Reading an antibody interface with MutS, variant by variant

The target is DNA mismatch repair protein MutS from Mycoplasmatota, possibly a single domain of it: MPSLSKGVLMGFQIDLHGKDSIEATAVVENALFSLESSDLYDYVDIVVGNGQGIIRHVALEIIEEQNFSYDFPNPRQAMIRVYKK

The starting binder is an antibody Fv: VH: QVQLVQSGGEVKKPGASVKVSCKASGYSSKDFDISWVRQAPGQGLEWMGWITSSDGETKYAQKVQGRVSMTIDTHTSTANMELRSLRSDDTAVYYCAKPVKFISGGEVYRIIFVWGQGTTVTVSS VL: DVVMTQSPLSLPVTLGQPASISCRSSQSVEHSDGNSFLSWFQQRPGQSPRRLIYKVDIRSSGVPDRFSGSGSGTDFTLKISRVEAEDVGVYYCMQDFQTPYTFGGGTKVEIK

Folding the sequences together gives this model.
């Protein structure tokens, strides 16, 4: 978790709707690299379209293989929040 | 794909020590957590403990507390588990397993994700 | 320690028929935010365990959709909708809510 200050966590979002596995992999990997390189952001939200279970698994595998912490901030939607290390 | 490759099987005498290694491949982060689980012949699974790379924190199951040491070398992506003062009932297959880190209520939960192939340790006189 | 109790210990099943495996925890494995931490593993003969399901009902990548998990509180179930020959093996539940992590005693699924 970021700083103990009263600051608001800052995040950015990527959207995997309409992407195939190759495109999703590239977008997710780039987003995770940007998150770790940035001084501005504490997390990235990865939006996956409803009914895109394969793409959701692609994203989760990358997150899990690179050992990022994550949660599901919106149980109604296939959104994955990935926290800066 | 993350793969965990363990060291080869060992035959030991009571009172000796054994060191089982577990190397992660396909894993690009220096953040590297490992759980160890064993399975005695014909028996179920028994969790032995874990080690986290973030602060070197270990948790050991009570049954092995005082006899086990777990370490991680993040430069080589290799975890080691050493079990000392071996007894015959330590005969088992020893698995390493890598978790994922899930956040719930601001806490990190480590959920086993992938398993190594296992290392057979036989303790006999 | 959280005690995990599986039933049945042995489950002979006819090919193509459903199988159901019960797992009960001695105390809740649910965080106050609603997340429950219960995993299911399959161990085929001579192999290492393989994760099937985590957080009660989330299927791992590559696991056939004939496998499903359900449950809440202290009672959890793994279902195989139509058993295939490759499903033979021992199935374990495990709580990953608090250390020491603990496994059920296992359920041996076999074809009769």

The site runs from a target helix bearing His57, Glu61, Glu64 and Glu65 into a loop spanning Asn67 to Phe72. CDR-H3 lies along that loop, with CDR-H1 near Asn67 and CDR-L2 reaching both helix and loop. Binder residues carry VH or VL and are numbered sequentially along each chain; all others are the target's.

Every structure and outcome here is inferred by computation, and none is measured. Each variant is built on and compared with the incumbent, the best design so far.

How is binding affected by VH F102K, which replaces a ring resting against Tyr70, Asp71 and Phe72? Very negatively, the prediction says. No reliable bound arrangement emerges, probably because a flexible, charged lysine cannot stand in for a flat ring beside two aromatic residues.

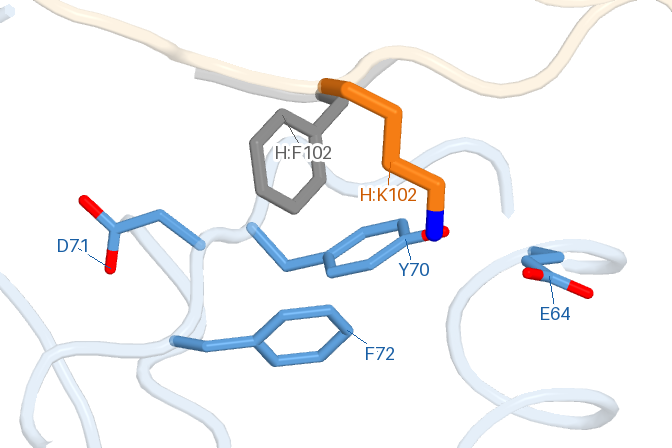
VH F102K, laid onto the earlier pose near Glu64, Tyr70, Asp71 and Phe72, with the old side chain gray, the new one orange and target residues blue. Throughout, dashed lines are the polar contacts of just the one model drawn; the text follows the consensus of the predictions, so the two can differ.

What follows for target engagement from VH D31P with VH F102Y, when VH Asp31 hydrogen-bonds to Asn67 and VH Phe102 lies against Tyr70 to Phe72? Much weaker engagement is predicted. The complex cannot be placed with confidence. Proline lacks both a polar side chain and a backbone NH, which may matter, but the two substitutions are not separated.

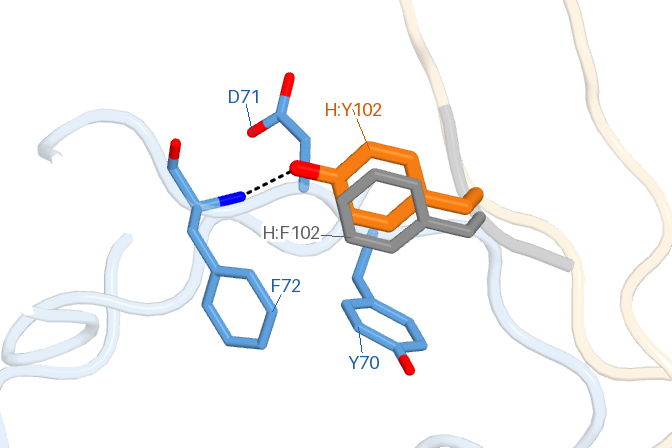
VH F102Y beside Tyr70, Asp71 and Phe72.

If we make VH D33Y and VL R59Y, at residues that only graze Asn67 and His57 respectively, do we lose predicted affinity? Yes, predicted affinity falls steeply. No trustworthy pose remains, and such faint original contacts do not explain the loss.

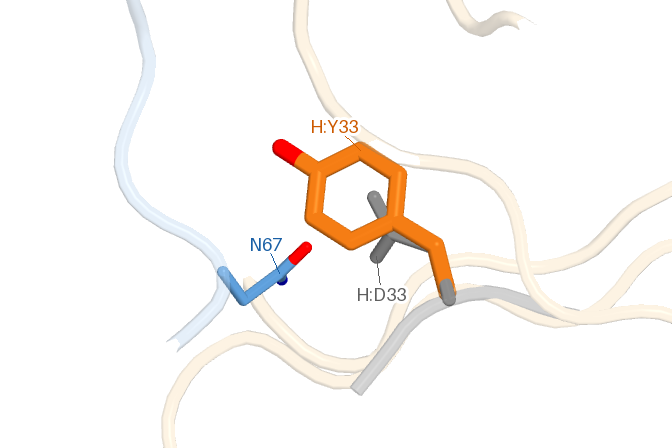
VH D33Y, laid onto the earlier pose near Asn67.

VH Val100 touches Glu64 and Tyr70, while VH Phe102 and VL Ile58 both meet Phe72. Would a variant with VH V100I, VH F102H and VL I58L be expected to bind less well than the incumbent? Yes, far weaker binding is predicted, with no dependable docking. A smaller, more polar ring may suit this aromatic patch poorly, though any of the three could contribute.

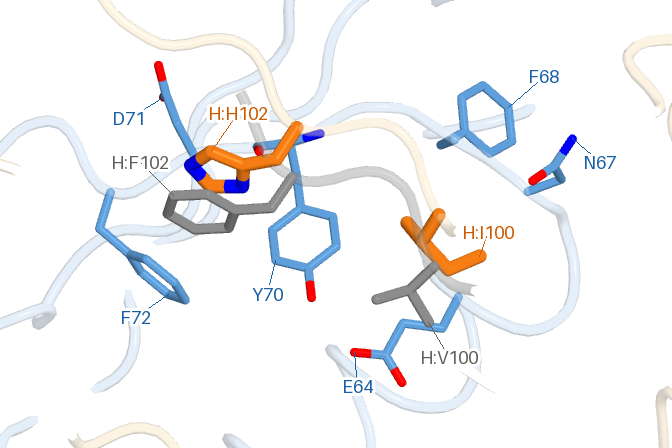
VH F102H and VH V100I among Glu64, Asn67, Phe68, Tyr70, Asp71 and Phe72.

True or false: with VH D33V at the edge of Asn67, plus VH F102Y and VL I58V at two contacts with Phe72, the modelled binder no longer holds as well? True, it is predicted to bind much less well, and its placement is uncertain. Both variants that replace VH Asp33 fare badly, hinting that it matters, but neither changes it alone.

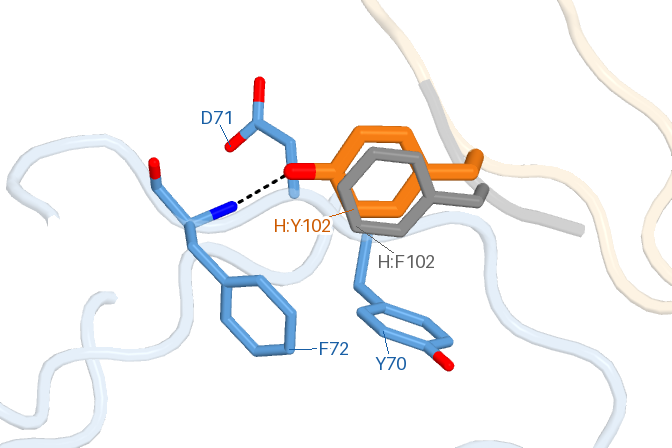
VH F102Y next to Tyr70, Asp71 and Phe72.

VH Lys101 lies against Asn67 and Ser69 and pairs its backbone with Tyr70, and VL Ile58 touches Phe72. What do VH K101R and VL I58L do to the strength of the complex? They are predicted to strengthen it. VH Arg101 keeps those contacts and adds a hydrogen bond to the Asn67 backbone, plausibly through its longer reach, while VL Leu58 touches Gln77 as well as Phe72. VH Asp31 gains a salt bridge with Lys85, though VH Lys98 loses its bond to Asn67. Both substitutions carry forward in the new incumbent.

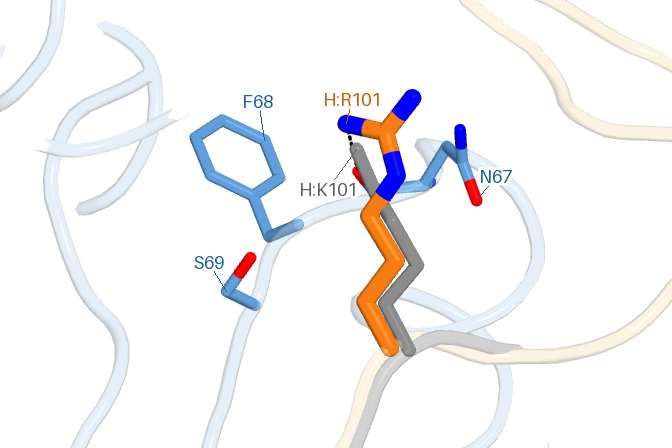
VH K101R beside Asn67, Phe68 and Ser69.

How is binding affected by VH F32Q and VL R59K, where the old residues merely brush Asn67 and His57? Negatively, as modelled. The replacements are just as peripheral, so the effect may be indirect. VH Lys98 regains its bond to Asn67, but VH Arg101 sits less closely against that residue and VL Ser61 loses its hydrogen bond to Glu61.

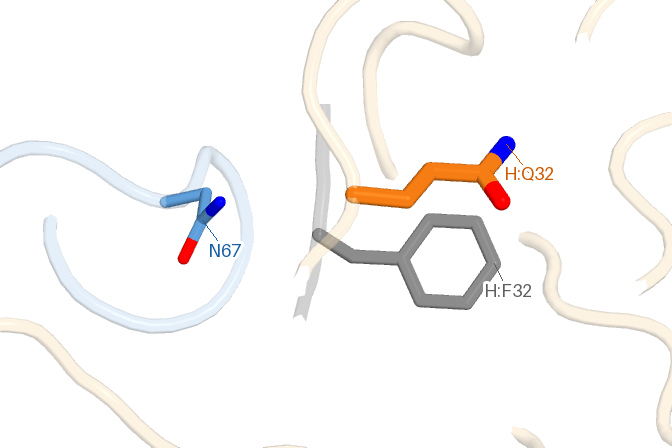
VH F32Q near Asn67.

VH Tyr27 rests on Glu65, VH Arg101 grips Asn67 and Ser69, and VL Leu58 meets Phe72 and Gln77. What would you predict for engagement after VH Y27P, VH R101H and VL L58V? Weaker engagement is the computed result. All three shorter side chains give up contact, with VH His101 letting go of Asn67. The VH Asp31 salt bridge and the bond from VH Lys98 to the Glu64 backbone also go. New polar contacts elsewhere, including a salt bridge from VL Arg51 to Glu64, apparently cannot compensate.

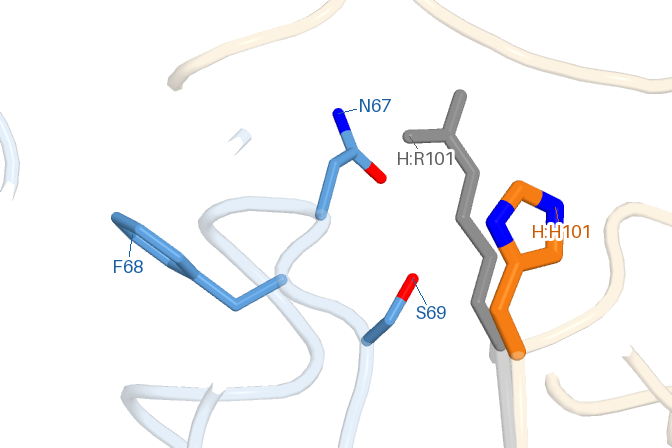
VH R101H beside Asn67, Phe68 and Ser69.

If we make VH Y27H and VH F102W, changing the rings against Glu65 and against Tyr70 to Phe72, do we lose predicted affinity? Yes, computed affinity drops sharply, and no convincing complex forms. Tryptophan may be too bulky here, although the histidine could share the responsibility.

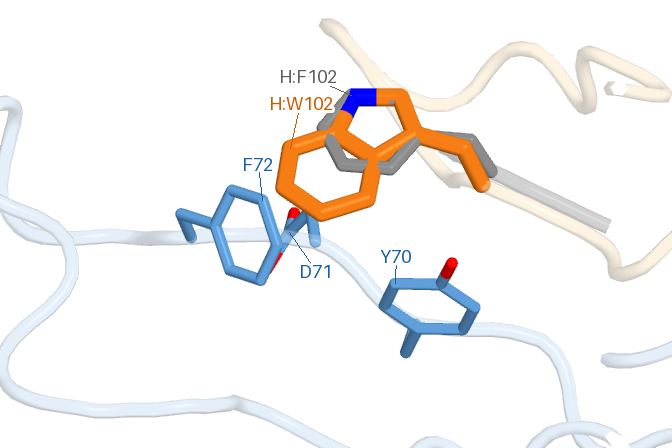
VH F102W, laid onto the earlier pose near Tyr70, Asp71 and Phe72.

Would weaker binding be expected from VH F102K, again removing the ring against Tyr70 to Phe72, now that VH Arg101 is its neighbour? Yes, much weaker binding is predicted, without a credible pose. The same result on two backgrounds suggests that lysine itself is a poor match, even with Asp71 nearby.

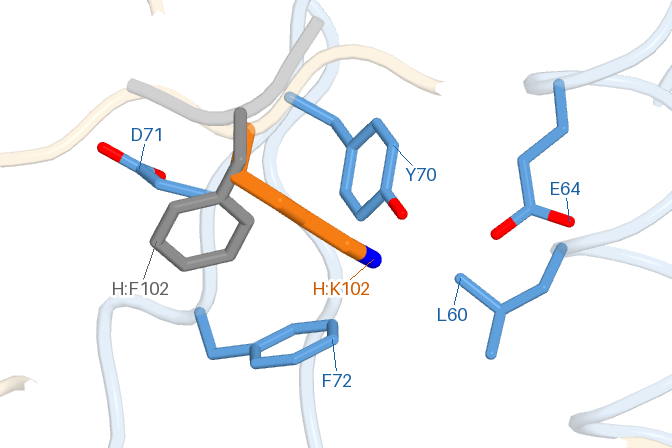
VH F102K, laid onto the earlier pose near Leu60, Glu64, Tyr70, Asp71 and Phe72.

VH Pro99 skims Asn67, and the framework residue VL Tyr54 lightly touches Leu60, Glu64, Tyr70 and Phe72. True or false: VH P99S with VL Y54H is predicted to bind less well than the incumbent? True, and by a wide computed margin. The binding mode becomes unclear. Proline may brace CDR-H3 and tyrosine may cover a partly hydrophobic surface, but their effects cannot be told apart.

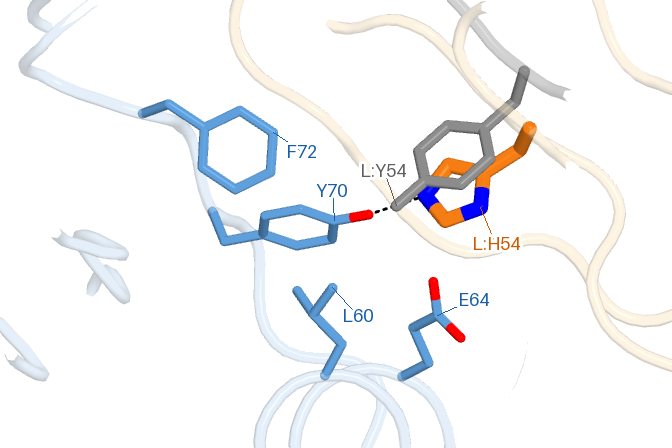
VL Y54H among Leu60, Glu64, Tyr70 and Phe72.

VH Phe102 lies along Tyr70 to Phe72, VH Phe113 leans on Glu64, and VL Ser61 touches His57 and hydrogen-bonds to Glu61. What do VH F102Y, VH F113H and VL S61L do to the complex? They strengthen it, by prediction. VH Tyr102 keeps the ring contacts and adds a hydrogen bond to the Phe72 backbone. VH His113 hydrogen-bonds to Glu64, and is likely a better partner for a carboxylate than phenylalanine is. VL Leu61 stays against His57 but gives up Glu61. Credit belongs to the trio, which enters the incumbent. The earlier losses with tyrosine may therefore reflect its companion substitutions or the different background.

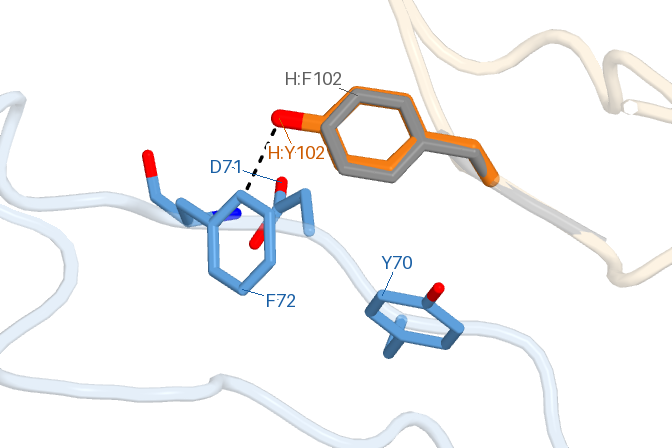
VH F102Y against Tyr70, Asp71 and Phe72.

How is binding affected by VH S29K and VH F32Q, at residues on the fringe of Glu65, Gln66 and Asn67? The predicted effect is strongly negative. Neither new residue keeps a consistent contact, the binder shifts, and both VH Lys98 and VH His113 lose their hydrogen bonds to Glu64. Both variants containing VH F32Q fall behind, so the original ring may support CDR-H1.

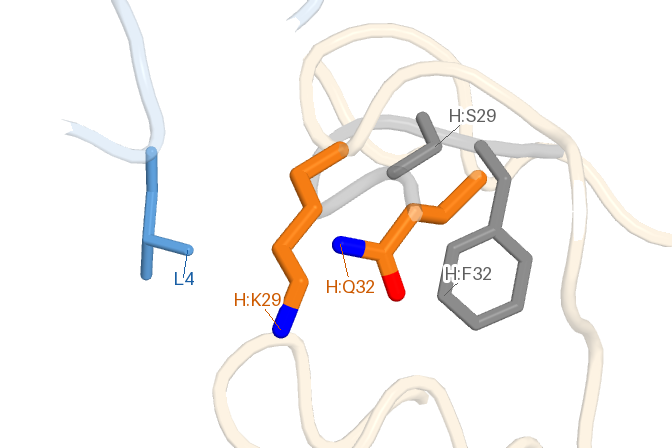
VH S29K and VH F32Q, with the old binder laid onto the new pose and target Leu4 drawn.

What should we expect for engagement from VH Y102H, at the ring bonded to the Phe72 backbone, together with VL L58I, at the contact with Phe72 and Gln77? Far weaker engagement is predicted. VH His102 still touches Tyr70 to Phe72 but lacks that bond, and VL Ile58 misses Gln77. Hydrogen bonds from VH Asp31 to Asn67 and from VH Lys98 to Glu64 vanish too, suggesting a wider loosening.

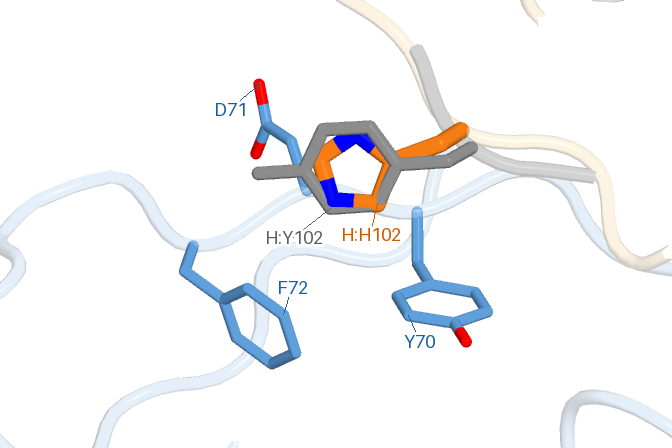
VH Y102H beside Tyr70, Asp71 and Phe72.

VH Lys98 bonds to the Glu64 backbone, VH Tyr102 spans Tyr70 to Phe72, and VH Gly106 just reaches Leu4. If we make VH K98H, VH Y102I and VH G106N, do we lose predicted affinity? Yes, modelled affinity falls a long way. VH His98 only grazes Glu64 and Asn67, VH Ile102 retains just Tyr70, and VH Asn106 finds no lasting partner. Losing both the lysine's reach and the ring's breadth is a plausible cause.

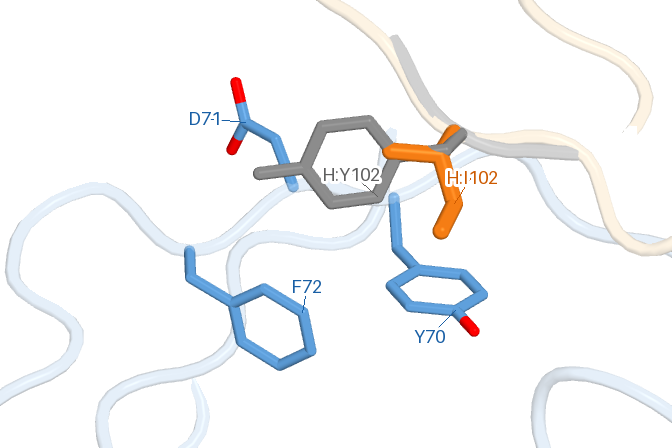
VH Y102I near Tyr70, Asp71 and Phe72.

Would weaker binding be expected from VL T99Y, at a CDR-L3 residue with no persistent target contact? No, better binding is predicted. VL Tyr99 also stays clear of the target, and although VH Ser29 now settles against Gln66, the contacts offer no clear explanation. This variant becomes the incumbent.

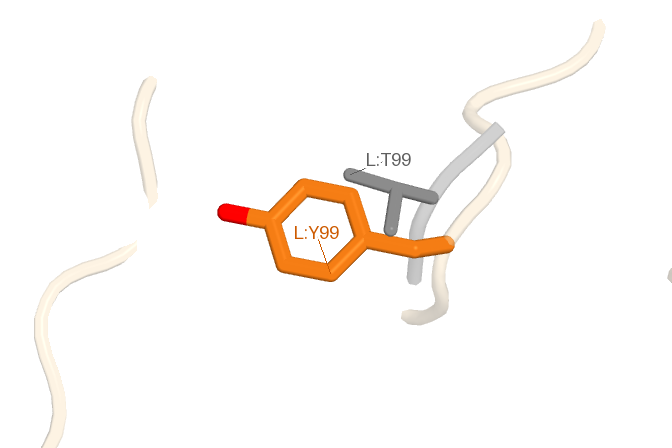
VL T99Y, with no target residue close enough to be drawn.

True or false: with VH P99H, at a residue that now has no regular target contact, the modelled binder holds less well than the incumbent? True, it is predicted to bind less well. VH His99 brushes Asn67 and VH Ile103 gains Asp71, but VH His113 loses its bond to Glu64. Proline's rigidity may help position the loop, which also fits the serine result.

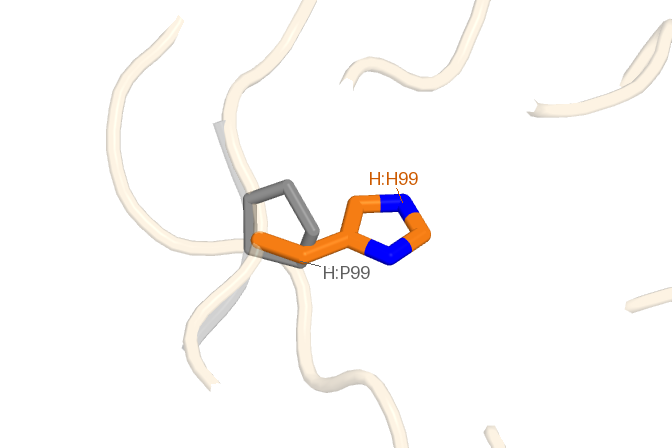
VH P99H, with no target residue close enough to be drawn.

The best design overall carries VH K101R, F102Y and F113H with VL I58L, S61L and T99Y. It is predicted to bind far better than the start, through a confidently modelled interface: VH: QVQLVQSGGEVKKPGASVKVSCKASGYSSKDFDISWVRQAPGQGLEWMGWITSSDGETKYAQKVQGRVSMTIDTHTSTANMELRSLRSDDTAVYYCAKPVRYISGGEVYRIIHVWGQGTTVTVSS VL: DVVMTQSPLSLPVTLGQPASISCRSSQSVEHSDGNSFLSWFQQRPGQSPRRLIYKVDLRSLGVPDRFSGSGSGTDFTLKISRVEAEDVGVYYCMQDFQYPYTFGGGTKVEIK

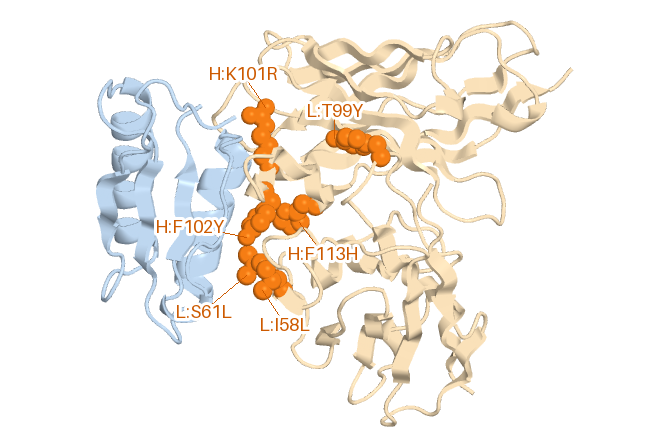
The whole final complex, with the target pale blue, the binder pale orange and side chains that differ from the start as orange spheres.

What does this target want, then? The predictions favor a CDR-H3 laid along Asn67 to Phe72, with VH Arg101 and VH Ile103 pairing backbones with Tyr70. They favor arginine at VH 101 to reach the Asn67 backbone, and a six-membered aromatic ring at VH 102, tyrosine in the best design. Glu64 appears best served by hydrogen-bond donors, VH Lys98 for its backbone and VH His113 alongside. Around this core, the favored design has aspartates at VH 31 and 33 for Asn67, the former also pairing with Lys85, and leucines at VL 58 and 61 against Phe72 and His57. Tyrosine at VL 99 is predicted to help without touching the target.

The predictions argue against lysine at VH 102 and against giving up VH Pro99. Less directly, since other substitutions came along, they disfavor histidine, isoleucine or tryptophan at VH 102, and changes to VH Phe32, VH Asp33, VL Tyr54 or VL Arg59, however lightly those touch the target.